Mutating a minibinder against a Flavobacterium redoxin

The target was a redoxin domain-containing protein from an unclassified Flavobacterium, and the sequence used may represent a single domain of it. The binding site consisted mostly of loops, with hydrophobic side chains set among polar groups and accessible backbone. The binder was a 66-residue miniprotein.

Target sequence: MKTIPKFSYKNTKGGFFTNENLKRGHATIFIYFNTECEYCNEEAQMIKENITNLKDVELIFVSFENPDKIKKFAQKKQLNIYDCIHFLSDSKVTFASTFDINNLPCLLLYDKNQNLIEQVKGQMKIETLIKK

Starting binder: MIRRSLVRAARRALRALGVDVEDDESDASVVARALRAGLLVERSGIDISPRARRHLRAFRRELRRQ

Predicted starting complex, target first:
């Protein structure tokens, strides 16, 4: 059974985001993405429509792009205003090896005890994951 | 012995992908990052710009010569 590996990524809001920044008792969804990906437009709208159902979930968006590019993306999609949504930069391009994935976009759902529940390759509707 | 042309191709590919490149990064580190990023893009089939695609192809050519 896989648990959330040790990680440290630059937070686009400043500083670094690490395992210590995860909220205890909350499910965690990592979304490895690229800002050129059109799939994120539909996901952004879906997240906003379902934000009250996500209050016990931490959403962690990670891209290998520089922090400024990721920050502009978050602002453009209006996802930067939610405390449960974080945008991080994997500048060393190590997320795939650390989380044992080989593609993007990719979504990883961990339960409140940080055990991996589901890995989804490609596009995934967040609405489907909320039901779990 | 990493060739200068490979390092230059790695830097160009990373910049075209929107990844930071630091002047003080070692040659080995920058090539490794470009390799990891290039493999992710290749396996994922994401729609990157024609410019980024050209720089990645150039990087892969230089990598084969190494």
């Amino acid at each position: 059974m896989k648990t959330i590996p040790k990680f440290s990524y630059k937070n686009t809001k400043g500083g670094f985001f690490t395992n210590e920044n995860l909220k205890r008792g909350h499910a965690t969804i990592f979304i490895y993405f690229n800002t050129e990906c059109e799939y994120c437009n539909e996901e952004a709208q879906m997240i906003k429509e379902n934000i009250t159902n996500l209050k016990d979930v931490e959403l962690i968006f990670v891209s290998f792009e520089n922090p400024d590019k990721i920050k502009k993306f978050a602002q453009k999609k209006q996802l930067n205003i939610y405390d449960c949504i974080h945008f991080l930069s994997d500048s060393k391009v190590t997320f795939a090896s650390t989380f044992d994935i080989n593609n993007l976009p990719c979504l990883l759902l961990y339960d409140k005890n940080q055990n991996l529940i589901e890995q989804v390759k490609g596009q995934m509707k967040i609405e489907t994951l909320i039901k779990k | 012995m990493i060739r200068r042309s490979l390092v230059r191709a790695a830097r160009r590919a990373l910049r075209a992908l929107g990844v930071d490149v630091e002047d003080d990064e070692s040659d080995a580190s920058v090539v490794a990052r470009a390799l990891r990023a290039g493999l992710l893009v290749e396996r994922s089939g994401i729609d990157i710009s024609p410019r980024a695609r050209r720089h990645l192809r150039a990087f892969r050519r230089e990598l084969r010569r190494q």

In the starting complex, Leu40 on the binder's second helix sat against target Tyr32, Phe64, Ala96 and Asn103. From the same helix, Arg33 hydrogen-bonded to the target backbone at Ser91, Arg36 at Lys92 and Val93, Arg43 at Asn102, and Ser44 at Leu104. In the binder's loops, Gly18 and Asp20 met target Asn66, Val19 touched Phe64, and Ile46 lay against Asn34 and Leu104.

All structures and outcomes were computed, not measured, with each effect judged by comparing predicted interfaces. Every candidate was made from, and compared with, the best design so far, called the baseline.

1. L40I left computed binding about the same, and the baseline stayed. Isoleucine preserved the contacts with target Tyr32, Phe64 and Ala96 and exchanged Asn103 for Leu104. In this background, the largely hydrophobic patch apparently accepted either of these equally sized side chains.

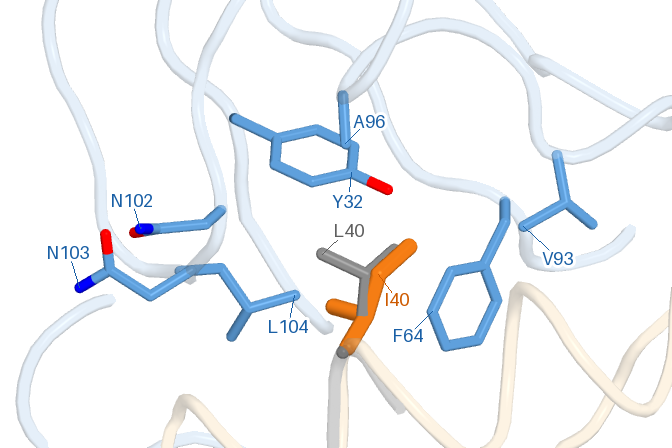
L40I is shown with the old side chain in gray, the new one in orange, and target residues including Tyr32, Phe64, Ala96 and Leu104 in blue. Dashes in these pictures mark polar contacts in a single prediction; the text counts only contacts that most of the models share.

2. S5E scored level with the baseline and was not kept. Position 5 lay on the binder's first helix, where neither serine nor glutamate made lasting contact with the target, so the added charge probably had little to act on.

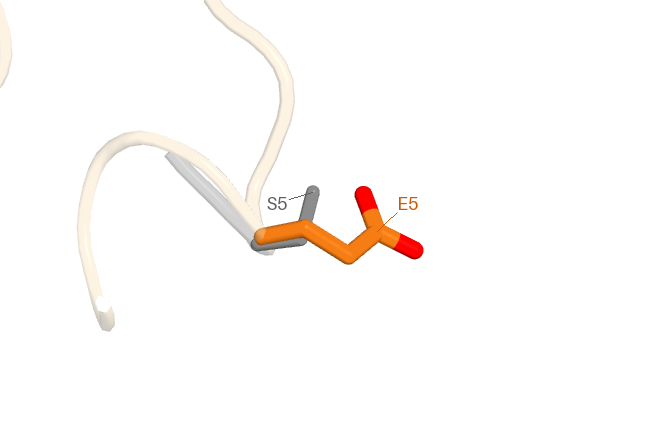
S5E is shown with no target residue near enough to draw.

3. R33Q/R43T/S44L sent computed binding far down and was dropped. These second-helix positions all lost their hydrogen bonds to the target backbone. Gln33 still touched target Lys92, Thr43 met Leu104, and Leu44 spread across Leu104, Pro105 and Cys106. Binder Asp47 also came near the like-charged target Glu38. The added hydrophobic contact seemingly failed to offset these changes, although no single mutation could be blamed.

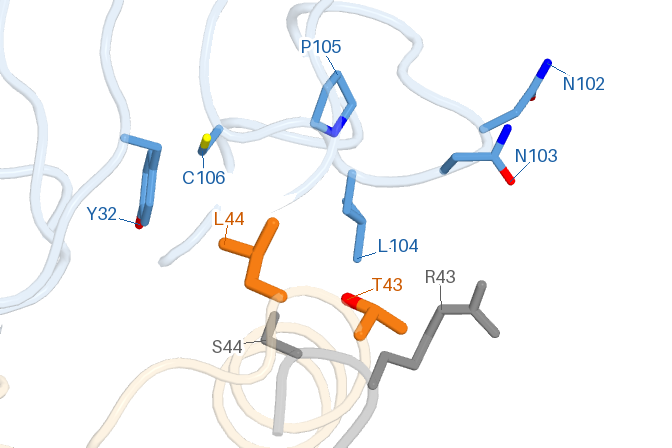
S44L and R43T appear with target Asn102, Leu104, Pro105 and Cys106.

4. R33M was expected to enhance affinity and became the baseline. Methionine gave up the hydrogen bond to target Ser91 but rested against both Lys92 and Val93. Its flexible, nonpolar chain plausibly suited valine and the hydrocarbon stem of lysine, while removing a positive charge beside that lysine. Elsewhere, binder Val19 reached target Val93, and binder Glu22 and Glu25 formed salt bridges with target Lys10 and Lys92, respectively.

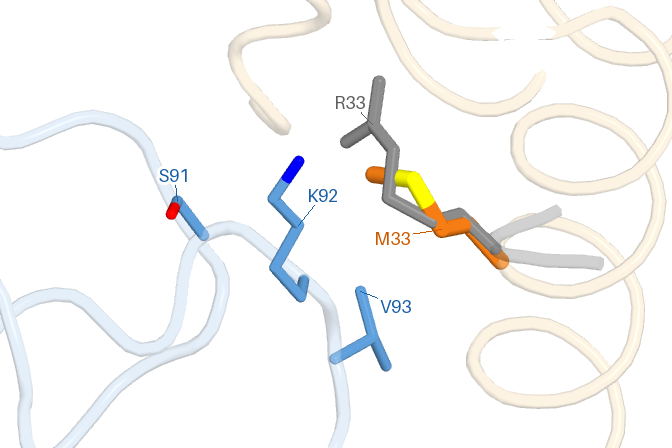
R33M is drawn beside target Ser91, Lys92 and Val93.

5. L17Q/E22Q/I46M scored far below the baseline and was discarded. Gln17, on the first helix, made fuller contact with target Phe64, while Gln22 in the following loop lost the salt bridge to Lys10. Met46 left target Leu104 and lay against Tyr32, Phe33, Asn34 and Phe64. This may have disturbed the second helix, since binder Met33 lost target Val93 and binder Leu40 lost Ala96.

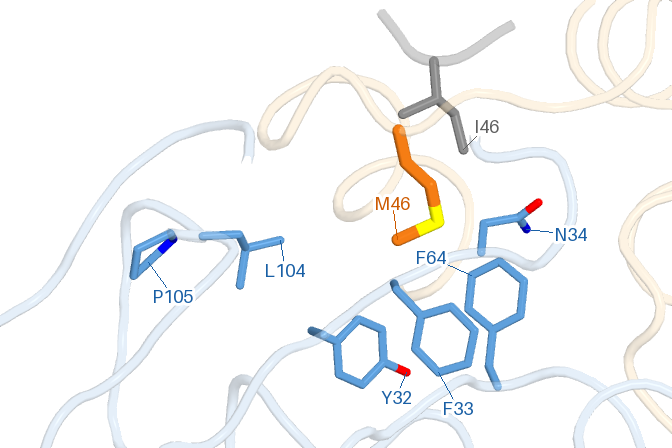
I46M is shown among target Tyr32, Phe33, Asn34, Phe64 and Leu104.

6. With L17V/V19M, computed binding went down sharply, and the baseline held. Val17 gained contact with target Phe64 and a backbone hydrogen bond to Asn34, while Met19 kept valine's partners. However, the binder lost its Glu22 salt bridge and the contacts of Met33 with target Val93 and Leu40 with Ala96, and its Asp47 approached target Glu38. The local gains apparently came at the expense of the wider fit.

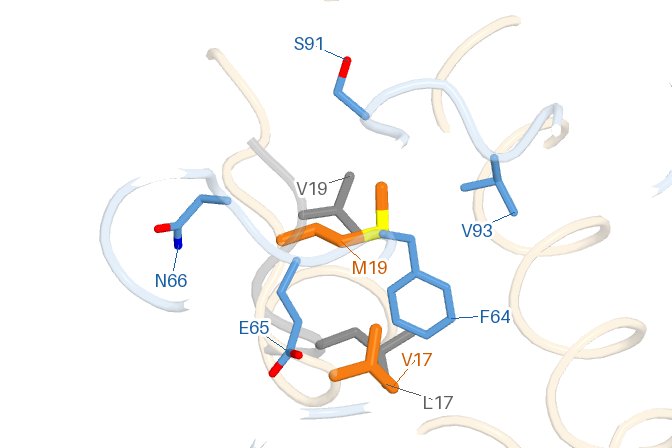
V19M and L17V appear with target Phe64, Glu65, Asn66 and Val93.

7. A32R made no appreciable difference to predicted affinity and was not carried forward. Neither alanine nor arginine at this second-helix position engaged the target consistently. Target Val93 lost its contact with binder Val19 and its backbone hydrogen bond from Arg36, at no evident net cost.

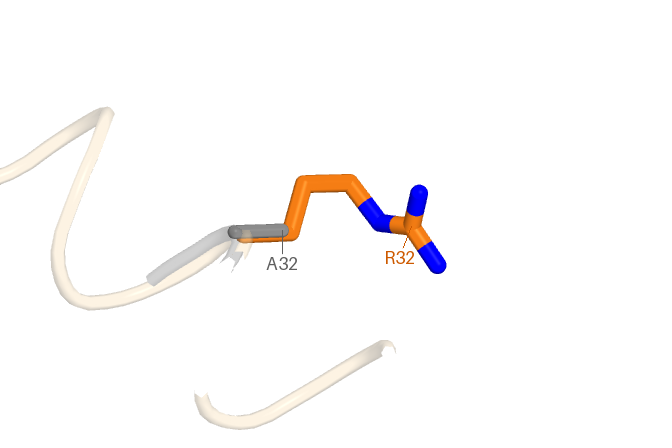
A32R is shown without target residues, none being close enough to include.

8. L17R/V19A was expected to reduce affinity greatly and was rejected. Arg17 leaned on target Phe64, which leucine had only grazed, while the shorter Ala19 kept Phe64 but no longer reached Val93. Binder Glu22 lost its salt bridge, and Leu40 lost target Asn103. Putting a charge beside an aromatic patch while trimming a hydrophobic neighbour may have loosened the fit.

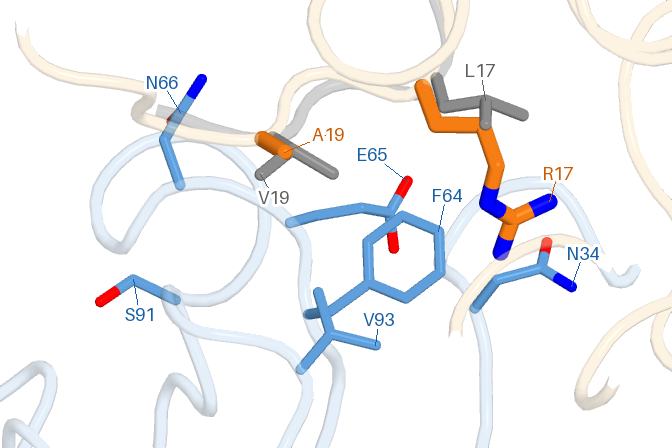
V19A and L17R are drawn with target Phe64, Glu65, Asn66 and Val93.

9. E25D/D47I scored far below the baseline, so neither loop mutation was kept. Aspartate preserved the charge at position 25 but, being shorter, scarcely reached target Lys92, and the salt bridge disappeared. Ile47 only brushed target Asn34, much as Asp47 had brushed Glu36. Binder Glu22, Met33 and Leu40 also lost contacts, so the shorter reach was at most part of the explanation.

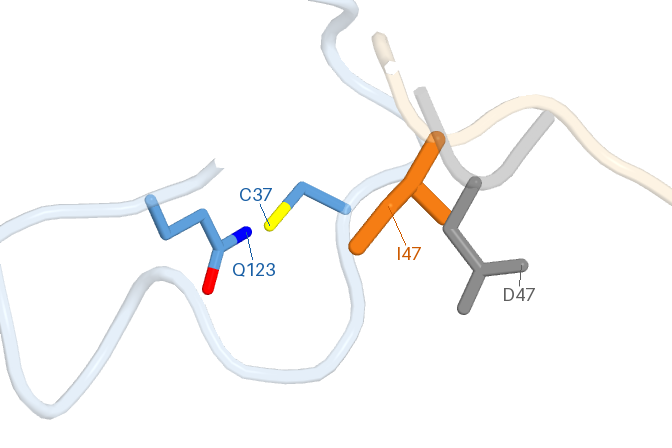
D47I is shown with target Cys37 and Gln123, with the old binder superimposed on the new pose.

10. M33Q/R43K lowered computed binding and was set aside. Gln33 stayed against target Lys92 but lost Val93, whereas Lys43 touched Asn102 as arginine had. Binder Ser44 gained target Asn103, and Glu22 lost its salt bridge. A polar amide may have suited Val93 less well than methionine did, though the mutations were not tested separately.

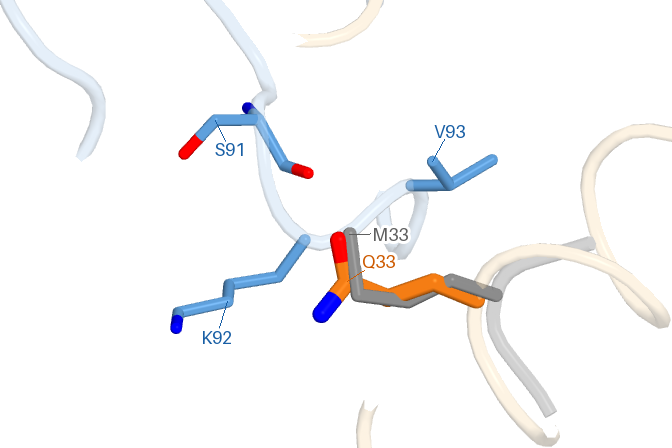
M33Q appears beside target Ser91, Lys92 and Val93.

11. Computed binding fell steeply with R36E/L40N/I46V, which was not kept. Glu36 still touched target Val93, but a carboxylate could not replace arginine as a hydrogen-bond donor to the backbone. Asn40 met target Phe64 and Leu104 while losing Tyr32, Ala96 and Asn103, and binder Val46 and Ser44 both parted from Leu104. Placing a polar group in the hydrophobic centre was probably part of the cost.

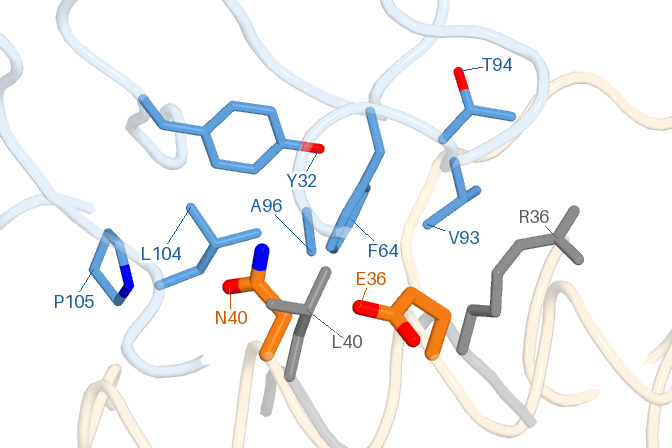
L40N and R36E are shown with target Tyr32, Phe64, Val93, Ala96 and Leu104.

12. V19W/E25Y/A37W scored far below the baseline and was dropped. The binder could not be placed reliably, so its new contacts were unknown. Previously, Val19 had rested on target Phe64 and Val93, with Ala37 of the second helix just reaching them. Tryptophans may have overcrowded that space, and tyrosine lacked the charge that had paired Glu25 with target Lys92.

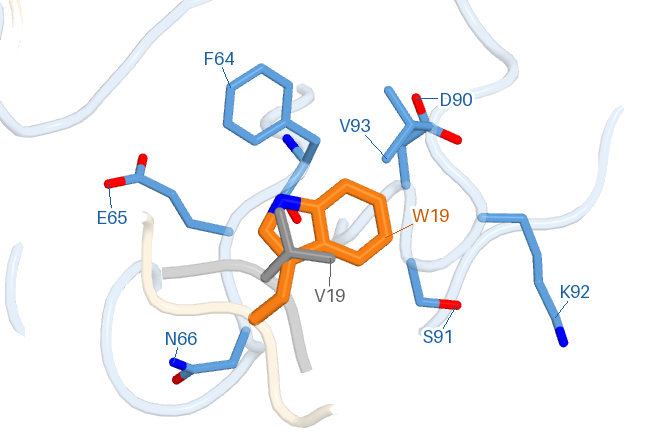
V19W is drawn near target Phe64, Asn66 and Val93, with the variant superimposed on the earlier design's pose.

13. R36A/A37L/D47E was expected to reduce affinity severely and was discarded. The binder adopted a different pose, with Ala36 against target Ile31 and Leu107, Leu37 against Val120, and Glu47 without a stable partner. Removing the hydrogen bonds of Arg36 while enlarging its neighbour may have made the original arrangement unfavorable.

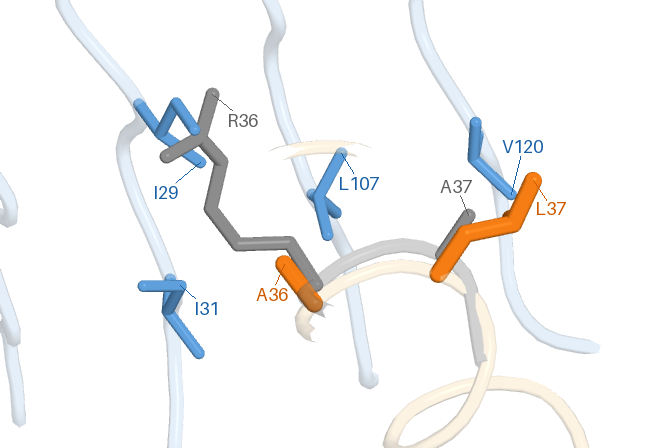
R36A and A37L appear with target Ile29, Ile31, Leu107 and Val120, with the old binder overlaid on the new pose.

14. L17V/V19I/E25Y drove computed binding far down, leaving the baseline in place. No dependable pose emerged, so contacts could not explain the result. Tyr25 could not form glutamate's salt bridge with target Lys92, and the other mutations, though conservative, reshaped side chains that had bordered target Phe64.

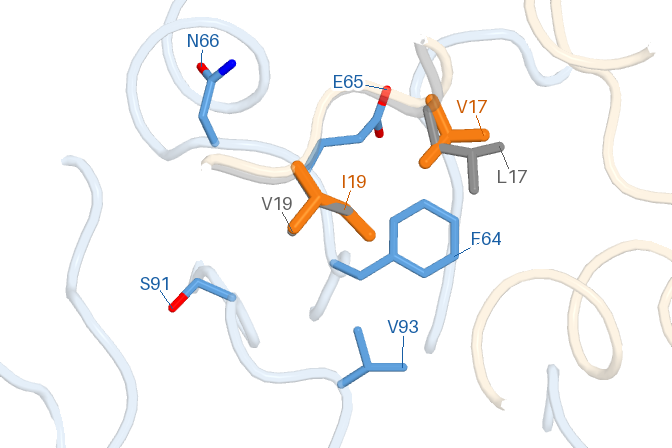
V19I and L17V are shown with target Phe64, Glu65, Asn66 and Val93.

15. L40I, now made alongside Met33, scored far below the baseline and was rejected. Ile40 touched target Tyr32, Phe64 and Leu104 but lost Asn103 and, unlike in candidate 1, Ala96. Binder Val19 lost target Val93, Arg43 left Asn102, and Ser44 lost its hydrogen bond to Leu104. Isoleucine branches closer to the backbone than leucine, a shape that this baseline apparently tolerated less well. A neutral result in one background thus did not transfer to another.

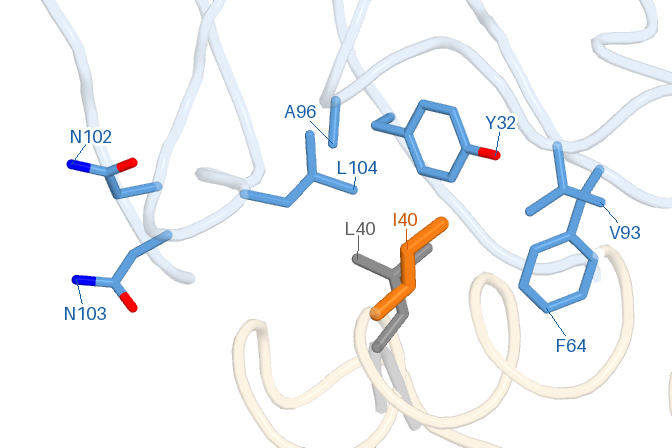
L40I is drawn among target Tyr32, Phe64, Ala96, Asn103 and Leu104.

16. L17K/R36E/I46Y brought a large drop in predicted affinity and was not retained. The binder's placement was too uncertain for contacts to be read. As in candidate 11, Glu36 removed a donor to the target backbone, but the new charge at position 17 or the bulky ring at 46 could also have contributed.

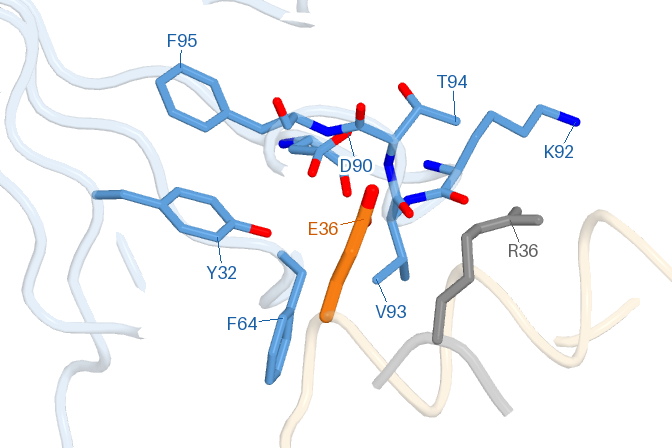
R36E appears with target Lys92, Val93 and Thr94, with the variant overlaid on the earlier design's pose.

17. With E22D/R36Q/V41L, computed binding went up, and this candidate became the baseline. On the second helix, Val41 had only skimmed target Phe64, whereas the longer Leu41 settled against Phe64 and Asn34. Binder Ala37 also closed on Phe64, Leu40 added target Leu104, and Arg43 hydrogen-bonded to the Asn102 backbone. In exchange, Asp22 lost the salt bridge to target Lys10, Gln36 and Ser44 lost the hydrogen bonds to the target backbone, and Val19 and Ile46 shed some contact. Fuller packing around Phe64 may have outweighed these losses, but no mutation was tested alone.

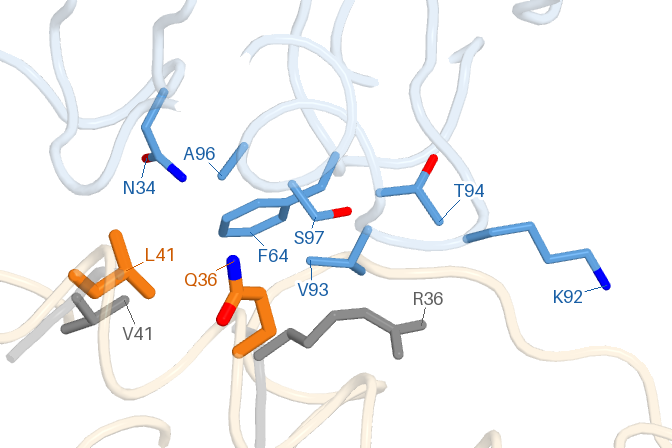
R36Q and V41L are shown with target Asn34, Phe64, Lys92 and Val93.

18. R15D/A32R scored above the baseline and was kept. Arg32 hydrogen-bonded to the backbone of target Lys92 and Val93, where alanine had made no lasting contact. Binder Asp22 gained a salt bridge to Lys92, and Gln36 left Val93. A32R had been neutral in candidate 7, perhaps because Arg36 then occupied this stretch of backbone. Position 15 on the first helix stayed out of contact, although its charge reversal could have contributed indirectly.

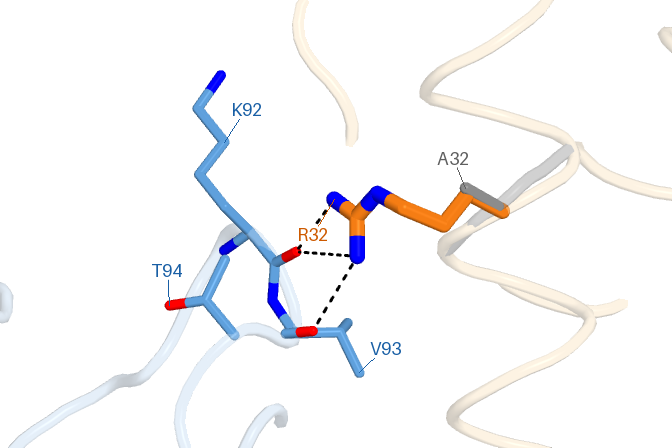
A32R is drawn beside target Lys92, Val93 and Thr94.

Candidate 18 was the best design overall, carrying R15D/E22D/A32R/R33M/R36Q/V41L. It scored far above the starting binder, and its interface was predicted with confidence.

Final binder: MIRRSLVRAARRALDALGVDVDDDESDASVVRMALQAGLLLERSGIDISPRARRHLRAFRRELRRQ

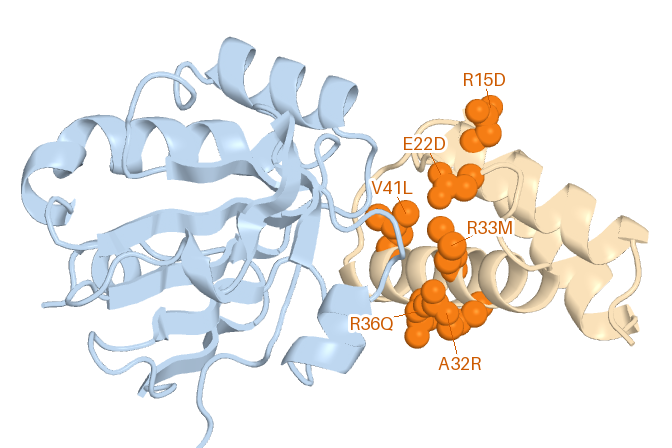
The whole final complex is shown with the target in pale blue, the binder in pale orange, and the side chains that differ from the start as orange spheres.

For this target, the predictions favored a closely fitted hydrophobic centre around Phe64. Binder Leu40 carried that centre, also reaching target Tyr32, Ala96, Asn103 and Leu104, with support from Val19, a small Ala37 and Leu41. Beside it, methionine at binder position 33 suited target Lys92 and Val93, and R33M was the only mutation shown to raise computed binding on its own.

Around the centre, the predictions favored hydrogen-bond donors for the target's loop backbone: an arginine facing Lys92 and Val93, supplied first from binder position 36 and finally from 32, and Arg43 facing Asn102. Acidic side chains with enough reach, Asp22 and Glu25, complemented the charge of target Lys92. Binder Gly18 and Asp20 met target Asn66 in both the starting and final designs, but were never varied.

The predictions disfavored isoleucine at binder position 40 once Met33 was present. They also went against candidates that made position 40 polar, enlarged Ala37, or replaced Leu17, Val19, Glu25, Arg43 or Ile46, although those warnings rested on combined mutations. New contacts tended not to help when they came with a loss of packing at Met33 or Leu40.